A phenylalanine on a leucine-flanked loop is the landmark of this site on LolA, the outer membrane lipoprotein carrier protein of Weeksella virosa. The rest is a run of strands mixing polar and greasy side chains, plus some helical surface. The binder is a nanobody, numbered sequentially along its chain rather than by an antibody scheme. Every structure and binding outcome here is a model's prediction, and none comes from an assay.

Target sequence: MKKLAILFLVLLATFSLAQNRMSYNEIINFKKSVKTEMNKINTFSATFTETKHLSFLKKPTVSKGKFYLQNPNKVLWQYTSPSKTSVIFVDNKITLKQANKSKTTDLSRQKNFAQLNALIIGSFNGDLFDNPAFESDFYTNTKGFLVRLMPKSKTAKKYLKRIELQFDKQVDMVSEVKLIEPSNDYTQILFSNKSINPNISPSIFRP

Starting nanobody: QVQLVESGGGLVQPGRSLRLSCAASGYEIFLSRSAWYRQAPGKQRELVASIHVNENTNYADSVKGRFTISRDNGKNTVYLQMNSLKPEDTAVYYCNVYYGPYWGQGTQVTVSS

This is the structural model for those sequences.
């Protein structure tokens, strides 16, 4: 009797901590808050930790670096660990830089990847939530606000199960991005040491 | 129309080396992770090696220290260097890119005396 009651209470606690669906008014207020805060941002920087959870590996793999944004559409992922690699998004192009080599491609020829880049930028400016390619669900949790984006098309669903965006309670820049595949393998990106409107040399976005 | 074409397989004696290639067209391999899988007769397909956008590599325990995944983004090609081959490495090897259901046709590797 006591062991069953304790187990039942533990199960209830775990279910209640998952997330709470936001009401219509809460969604409207959240979207307005995100847009208001993003309109104040010209530049942004953060430290990021990227963790890949692959079902065939016993331990997740970890990459670390610095993230830079210059509105409206300049992004740099500067990996520093385990190796130095820069991924630059500028003017609908993506450039990979490693040591003394670089390669650039036009995102218009890589439509699935262009959608992902637009979601990342859109999470910073609040326009993401009305993207017609995705169905959006909005939740509150102990960390703040969670947005789930599910692709609508059958083709897109073959590559992406959903995207989860975590915002903190103060509703500033996104603090966590999770990309979940149909296999349930996923990539988690955590932002820390966030800086709003820092001085950023334009040269760091140069391919 | 993404295409992946594996090559470089063959019949080799134990202890020898092979280098597999996966040439991609219609997709830029630097955009996402690339991977090599293998499937032996009567077994499930298993991941052998993967390479991240930032060049971070991961290997199955059974091949670690013997196999090396690499890529040449300029040639749009992924490689698997297989050293110290063993009979248990006998399988069809498949190339895959993470960002889609794109698979190659496979290349047979047979390790026997």
């Amino acid at each position: 009797m006591k062991k069953l009651a304790i187990l039942f209470l533990v199960l209830l606690a775990t279910f209640s901590l998952a997330q709470n669906r936001m009401s219509y008014n809460e969604i409207i207020n959240f979207k307005k808050s995100v847009k208001t805060e993003m309109n104040k941002i010209n530049t942004f920087s953060a430290t990021f930790t990227e963790t890949k959870h692959l079902s065939f590996l016993k331990k997740p793999t970890v990459s670390k670096g610095k993230f830079y944004l210059q509105n409206p559409n300049k992004v740099l992922w500067q990996y520093t660990s385990p190796s130095k690699t820069s991924v630059i998004f500028v003017d609908n192009k993506i450039t990979l830089k490693q040591a003394n080599k670089s390669k650039t491609t036009d995102l218009s020829r890589q439509k699935n990847f262009a959608q992902l880049n637009a979601l990342i930028i859109g999470s910073f400016n609040g326009d993401l939530f009305d993207n017609p390619a995705f169905e959006s669900d909005f939740y509150t949790n102990t960390k703040g606000f969670l947005v789930r984006l599910m692709p609508k098309s059958k083709t897109a669903k073959k590559y992406l199960k959903r995207i989860e965006l975590q915002f903190d309670k103060q509703v500033d820049m996104v603090s966590e991005v999770k990309l979940i595949e149909p296999s349930n393998d996923y990539t988690q990106i955590l932002f820390s040491n966030k800086s709003i409107n820092p001085n950023i040399s334009p040269s760091i976005f140069r391919p | 129309q993404v295409q992946l074409v594996e090559s470089g397989g063959g019949l080799v004696q134990p202890g020898r080396s092979l280098r597999l290639s996966c040439a991609a067209s219609g997709y830029e391999i630097f955009l996402s992770r690339s991977a090599w899988y293998r499937q032996a007769p009567g077994k499930q397909r298993e991941l052998v090696a993967s390479i991240h956008v930032n060049e971070n590599t991961n290997y199955a325990d059974s091949v670690k220290g013997r196999f090396t995944i690499s890529r040449d983004n300029g040639k749009n090609t992924v490689y698997l260097q297989m050293n110290s081959l063993k009979p248990e490495d006998t399988a069809v090897y498949y190339c895959n890119v993470y960002y889609g259901p794109y698979w190659g046709q496979g290349t047979q590797v047979t390790v026997s005396s």

Each mutant is built on, and compared with, the best design so far, which I'll call the template.

Per the model, Y99→F probably leaves affinity about where it is. This CDR3 ring loses its hydroxyl and moves from the target's F113 to L116 and Y159. That looks like an even trade of hydrophobic partners, and the template keeps Y99.

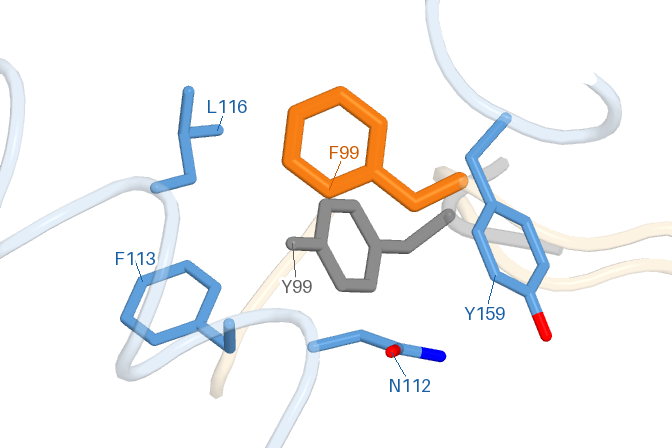
Y99→F near target N112, F113, L116 and Y159, with the old side chain in gray, the new one in orange and target residues in blue. Each close-up shows one of several predicted models, with close polar atoms joined by dashes; some don't hold up in repeat predictions, and the text doesn't count them.

For N54→M + N56→S, the predicted verdict is strongly unfavorable, and the model can't place the binder reliably. In the template's CDR2, N54 hydrogen-bonds to target S63, makes a backbone hydrogen bond with S83 and rests against Y79 and T85, while N56 touches P82. Methionine can't replace an amide's hydrogen bonding, a plausible cause, though either swap could be responsible.

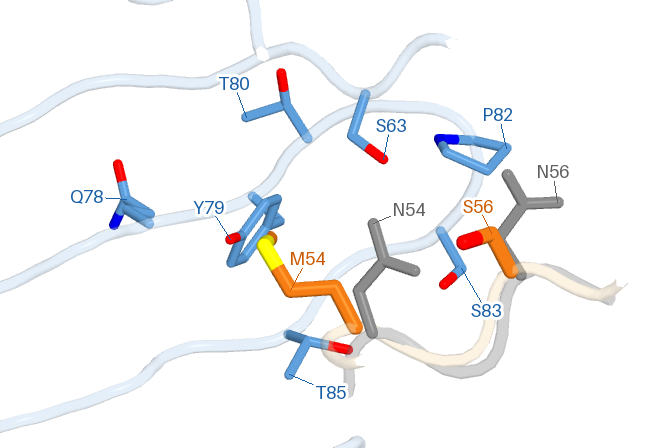
N54→M + N56→S laid onto the earlier pose, near target S63, Y79, P82, S83 and T85.

Y27→E makes the binder less sticky in the prediction. The CDR1 tyrosine only grazes target Q110, whereas glutamate contacts Q110 and hydrogen-bonds to N112, backbone included. Meanwhile the binder's F30 loses target I94. Perhaps exposed polar bonds don't repay that lost hydrophobic contact. Y27 stays.

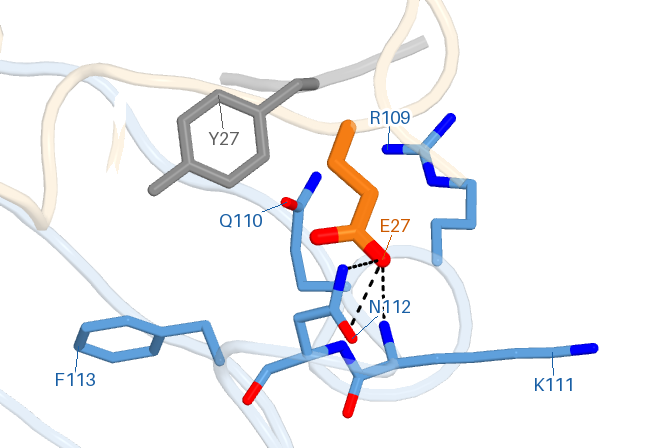
Y27→E near target Q110, K111, N112 and F113.

E55→G + N58→Q is expected to leave binding roughly as is. Glycine gives up E55's hydrogen bond to target Q98, though the binder's N54 gains a backbone bond to that residue. Q58 keeps target L57 and also reaches T61. The changes may offset each other, and neither is adopted.

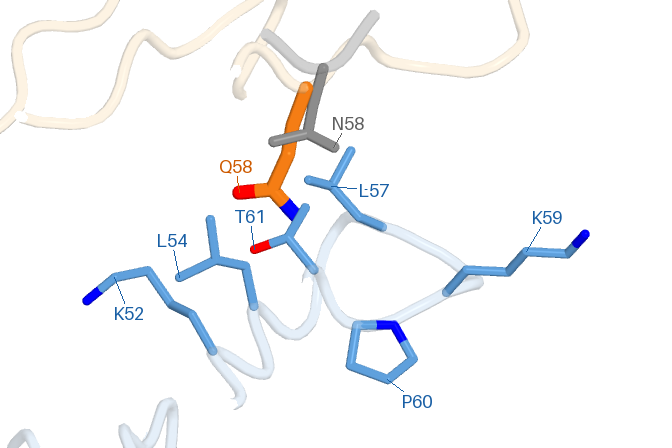
N58→Q near target L54, L57, K59 and T61.

Honestly, the F30→R mutant looks like a big step backward in the model, which finds no convincing placement for it. F30 in CDR1 lies across target I94, L96, K103 and T105. Arginine would bring a positive charge onto two aliphatic residues and next to a lysine, a likely mismatch on both fronts.

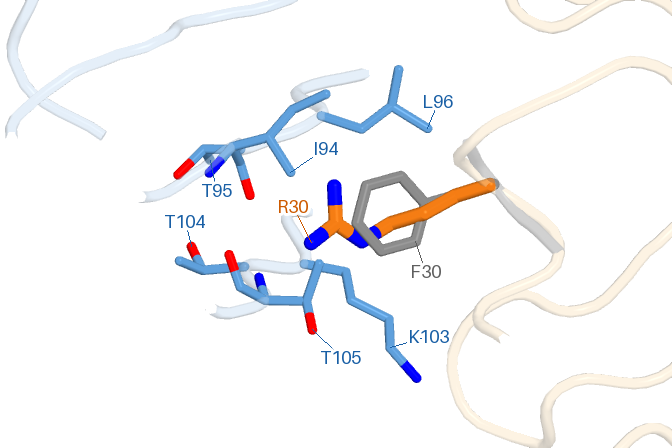
F30→R laid onto the earlier pose, near target I94, L96, K103 and T105.

With H52→W + Y98→V, computed affinity is similar to the template's. In CDR2, tryptophan drops the histidine's hydrogen bond to target E50 and its contact with Y79, keeping K52 and adding L54. In CDR3, valine leaves target E181 and only brushes Y159. A new hydrogen bond from binder N58 to target T61 may compensate a little. The template is unchanged.

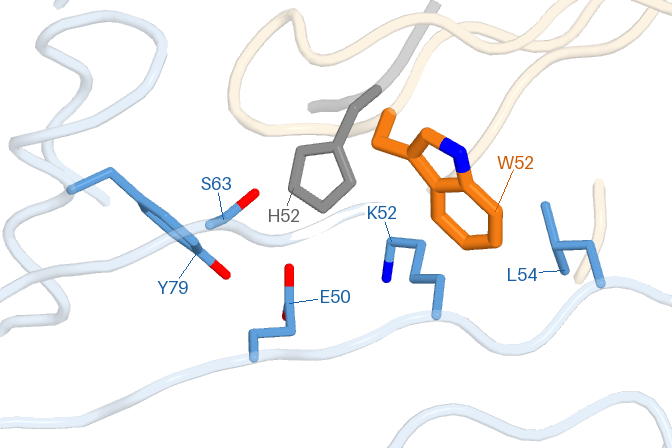
H52→W near target E50, K52, L54 and Y79.

According to the model, F30→W + Y98→F probably boosts affinity. W30 covers the same target I94, L96, K103 and T105 and extends to T104. F98, with no hydroxyl, leaves E181 for N112, F113, L116 and Y159. Broader ring contact seems to outweigh the polar links that go, including the salt bridge from binder E28 to target K103 and the hydrogen bond from binder E55 to target Q98. I can't split the credit, and both swaps enter the template.

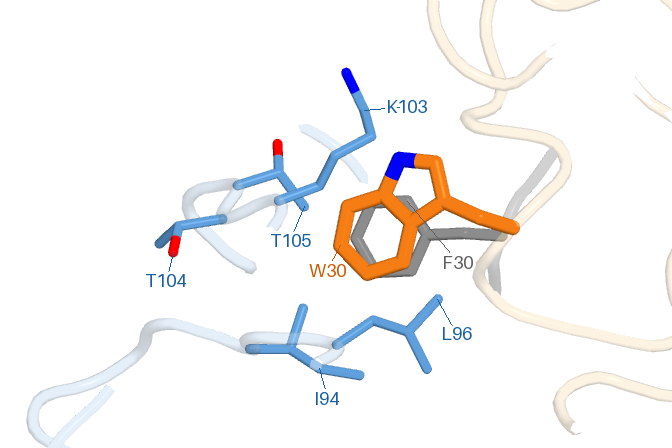
F30→W near target I94, L96, K103, T104 and T105.

For N56→Q, the modelled verdict is unfavorable. By now N56 touches target T61 and P82 and hydrogen-bonds to the V62 backbone. Glutamine keeps P82 but bonds to S63 instead, and the binder's framework L47 loses target L54 and L57. The extra methylene may nudge the binder out of register, so N56 stays.

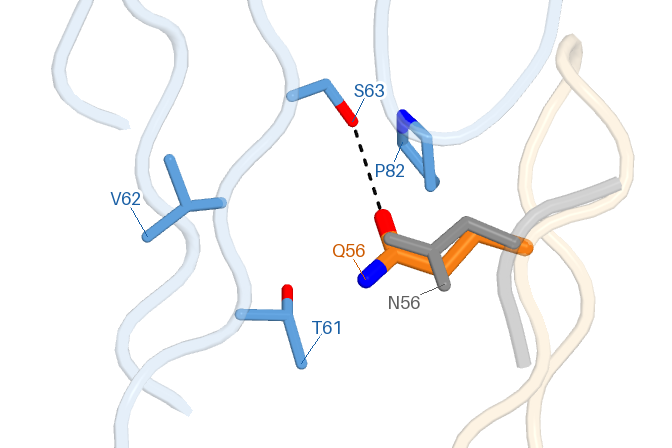
N56→Q near target T61, V62, S63 and P82.

L31→I + V53→A leaves the binder far less sticky in the prediction, with no trustworthy pose. In the template, L31 in CDR1 meets target I94, Q110 and F113, and V53 in CDR2 makes a backbone hydrogen bond with Q98. Alanine could form that bond too, so the contacts offer no clear explanation.

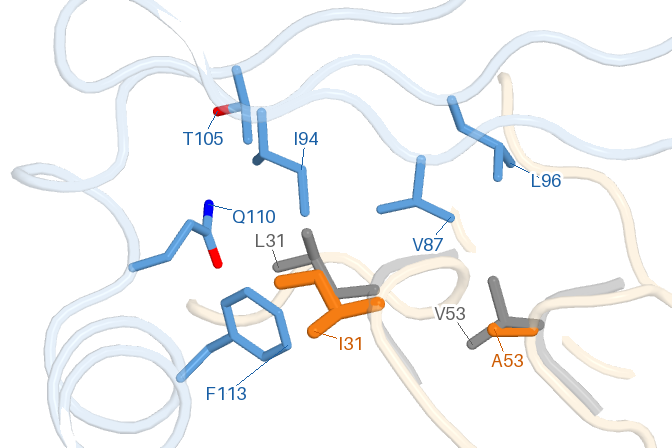
L31→I + V53→A laid onto the earlier pose, near target V87, I94, L96, Q110 and F113.

F98→I is expected to weaken binding sharply. The ring's contacts with target N112, F113, L116 and Y159 vanish, and isoleucine touches only E181. A branched side chain apparently can't cover this patch. The earlier mutant with valine here may have held level because the tyrosine it replaced wasn't using the patch either.

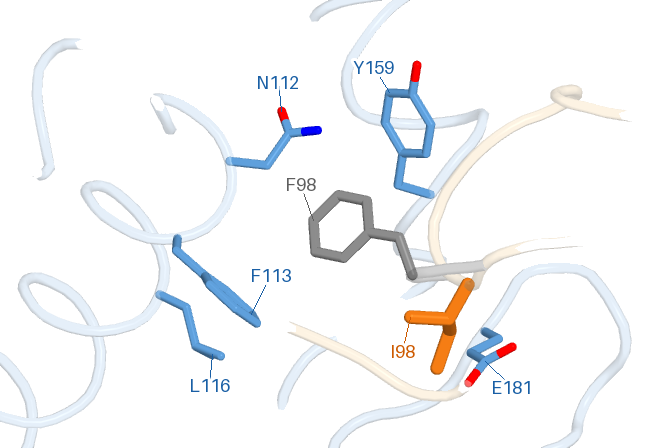
F98→I near target N112, F113, L116, Y159 and E181.

The Y27→D + Y99→R mutant looks like a major setback in the model, which can't settle on a pose. Y27 only skims target Q110 and F113, while Y99 now lies against L116 and E181. Arginine might seem a natural partner for E181, but both swaps put charges where rings sat near hydrophobic surface. Either or both could be the problem.

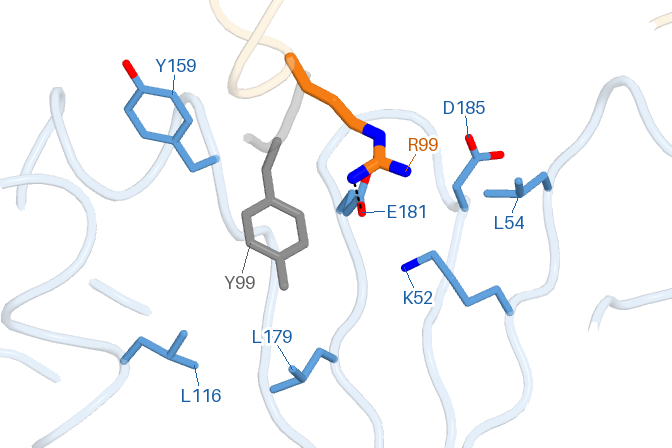
Y99→R near target L116, Y159, L179 and E181.

With E55→L, predicted affinity is higher. The glutamate, no longer hydrogen-bonded in this template, simply leans on target Q98, and leucine does the same without an unpaired charge, which may be the benefit. Elsewhere, binder L31 gains target T105 and binder N56 bonds to S63, although binder R33 ends up near the like-charged K52. L55 joins the template.

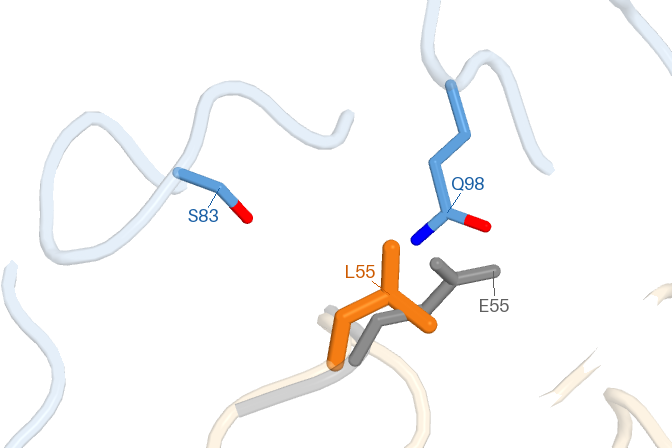
E55→L near target S83 and Q98.

Per the model, N58→A probably raises affinity. Alanine keeps target L57 but gives up T61 and a hydrogen bond to the K59 backbone. The binder's framework E46 now reaches F56, that landmark loop residue, so a smaller side chain may let the loop settle more comfortably. A58 is carried forward.

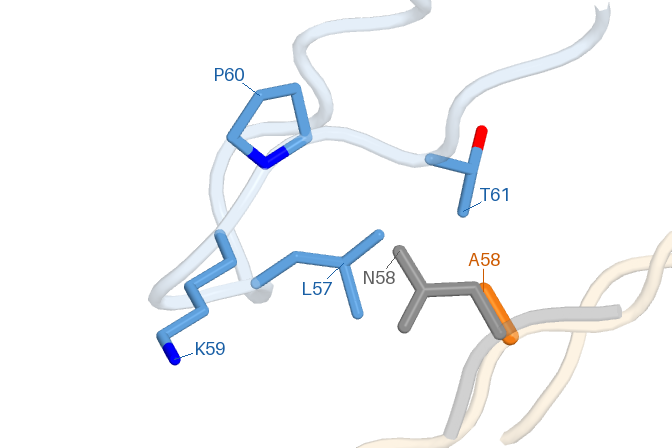
N58→A near target L57, K59, P60 and T61.

For A58→T + Y59→V, the computed verdict is heavily unfavorable. Threonine keeps target L57 and adds T61, but binder E46 loses F56. Binder position 59 hardly reaches L57 with either side chain. Extra bulk at 58 could displace the target loop, or losing Y59 could unsettle CDR2. Both swaps are dropped.

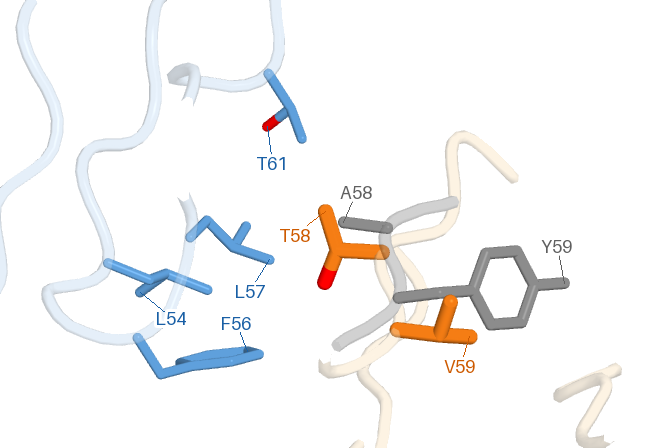
A58→T + Y59→V near target L54, F56, L57 and T61.

F98→W + P101→G makes the binder stickier in the prediction. In this template F98 touches target Y159 and E181. Tryptophan keeps both, adds L116 and hydrogen-bonds to the Y159 backbone, something its indole NH allows. Glycine loosens proline's contact with target K158 but may give CDR3 room to adjust. The gain belongs to the pair, which becomes part of the template.

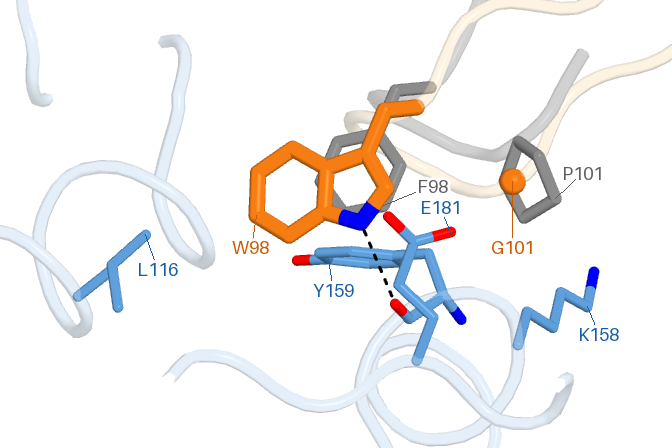
F98→W + P101→G near target L116, K158, Y159 and E181.

L31→I + L55→F is expected to make little difference to binding. Isoleucine keeps target I94 and trades Q110 for F113, and phenylalanine rests on Q98 as leucine does. Binder V53 gains target L96, but both V53 and framework R71 lose their hydrogen bonds to Q98. The template stands. Since I31 is tolerated here, V53→A becomes the likelier suspect in the earlier pair, though the backgrounds differ.

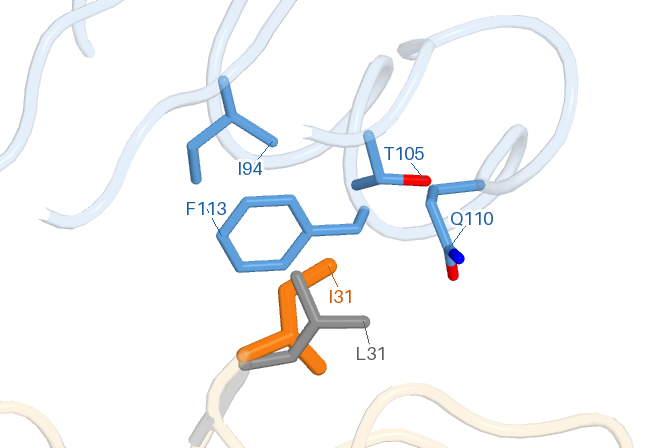
L31→I near target I94, T105, Q110 and F113.

In the model, the H52→Y mutant looks like a step backward. Tyrosine keeps target K52 but loses the E50 hydrogen bond and Y79. CDR1 also shifts: it makes new contacts with target N112 and F113, but W30 slips off T104 and T105. The earlier mutant with tryptophan here lost E50 too and came out level, so that bond alone may not explain the drop. H52 stays.

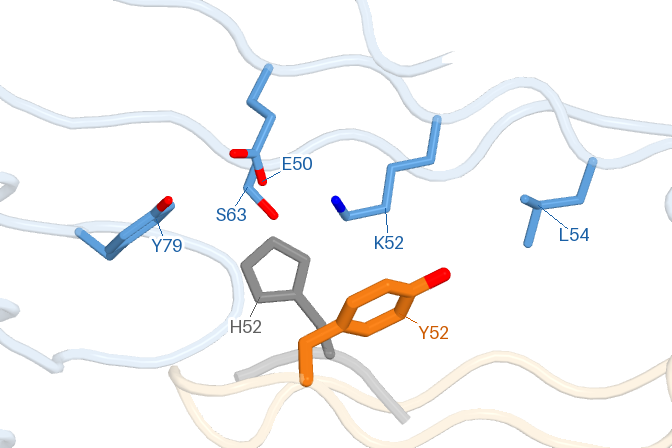
H52→Y near target E50, K52, L54 and Y79.

The best design overall carries F30→W + E55→L + N58→A + Y98→W + P101→G. It is predicted to bind far better than the starting nanobody, with a confidently modelled interface.

Final nanobody: QVQLVESGGGLVQPGRSLRLSCAASGYEIWLSRSAWYRQAPGKQRELVASIHVNLNTAYADSVKGRFTISRDNGKNTVYLQMNSLKPEDTAVYYCNVWYGGYWGQGTQVTVSS

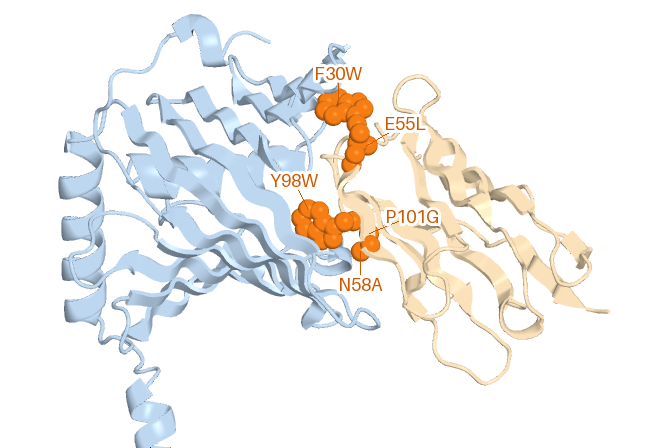
The whole final complex, with the target in pale blue, the binder in pale orange and side chains that differ from the start as orange spheres.

So what does this target want? The predictions favor aromatic rings on two patches: binder position 30 over target I94, L96 and K103 through T105, and position 98 against L116, Y159 and E181. The best design has tryptophan at both, each introduced alongside another swap. L31 and Y99 extend that coverage.

In CDR2, the predictions favor keeping compact polar side chains: H52 at target E50, N54 at S63, and N56 at S63 and the V62 backbone. They also favor retaining V53, with leucine at 55 against target Q98 and alanine at 58 beside L57. Framework E46 and L47 then meet the target's F56 loop.

The swaps to avoid, going by the model, are arginine at 30, glutamate at 27, isoleucine at 98, glutamine at 56 and tyrosine at 52. Treat the pairs that fared badly at 54 and 56, 31 and 53, 27 and 99, and 58 and 59 as warnings about those combinations. Across these mutants, good ring coverage and side chains of the right size seem to count for more than an extra hydrogen bond.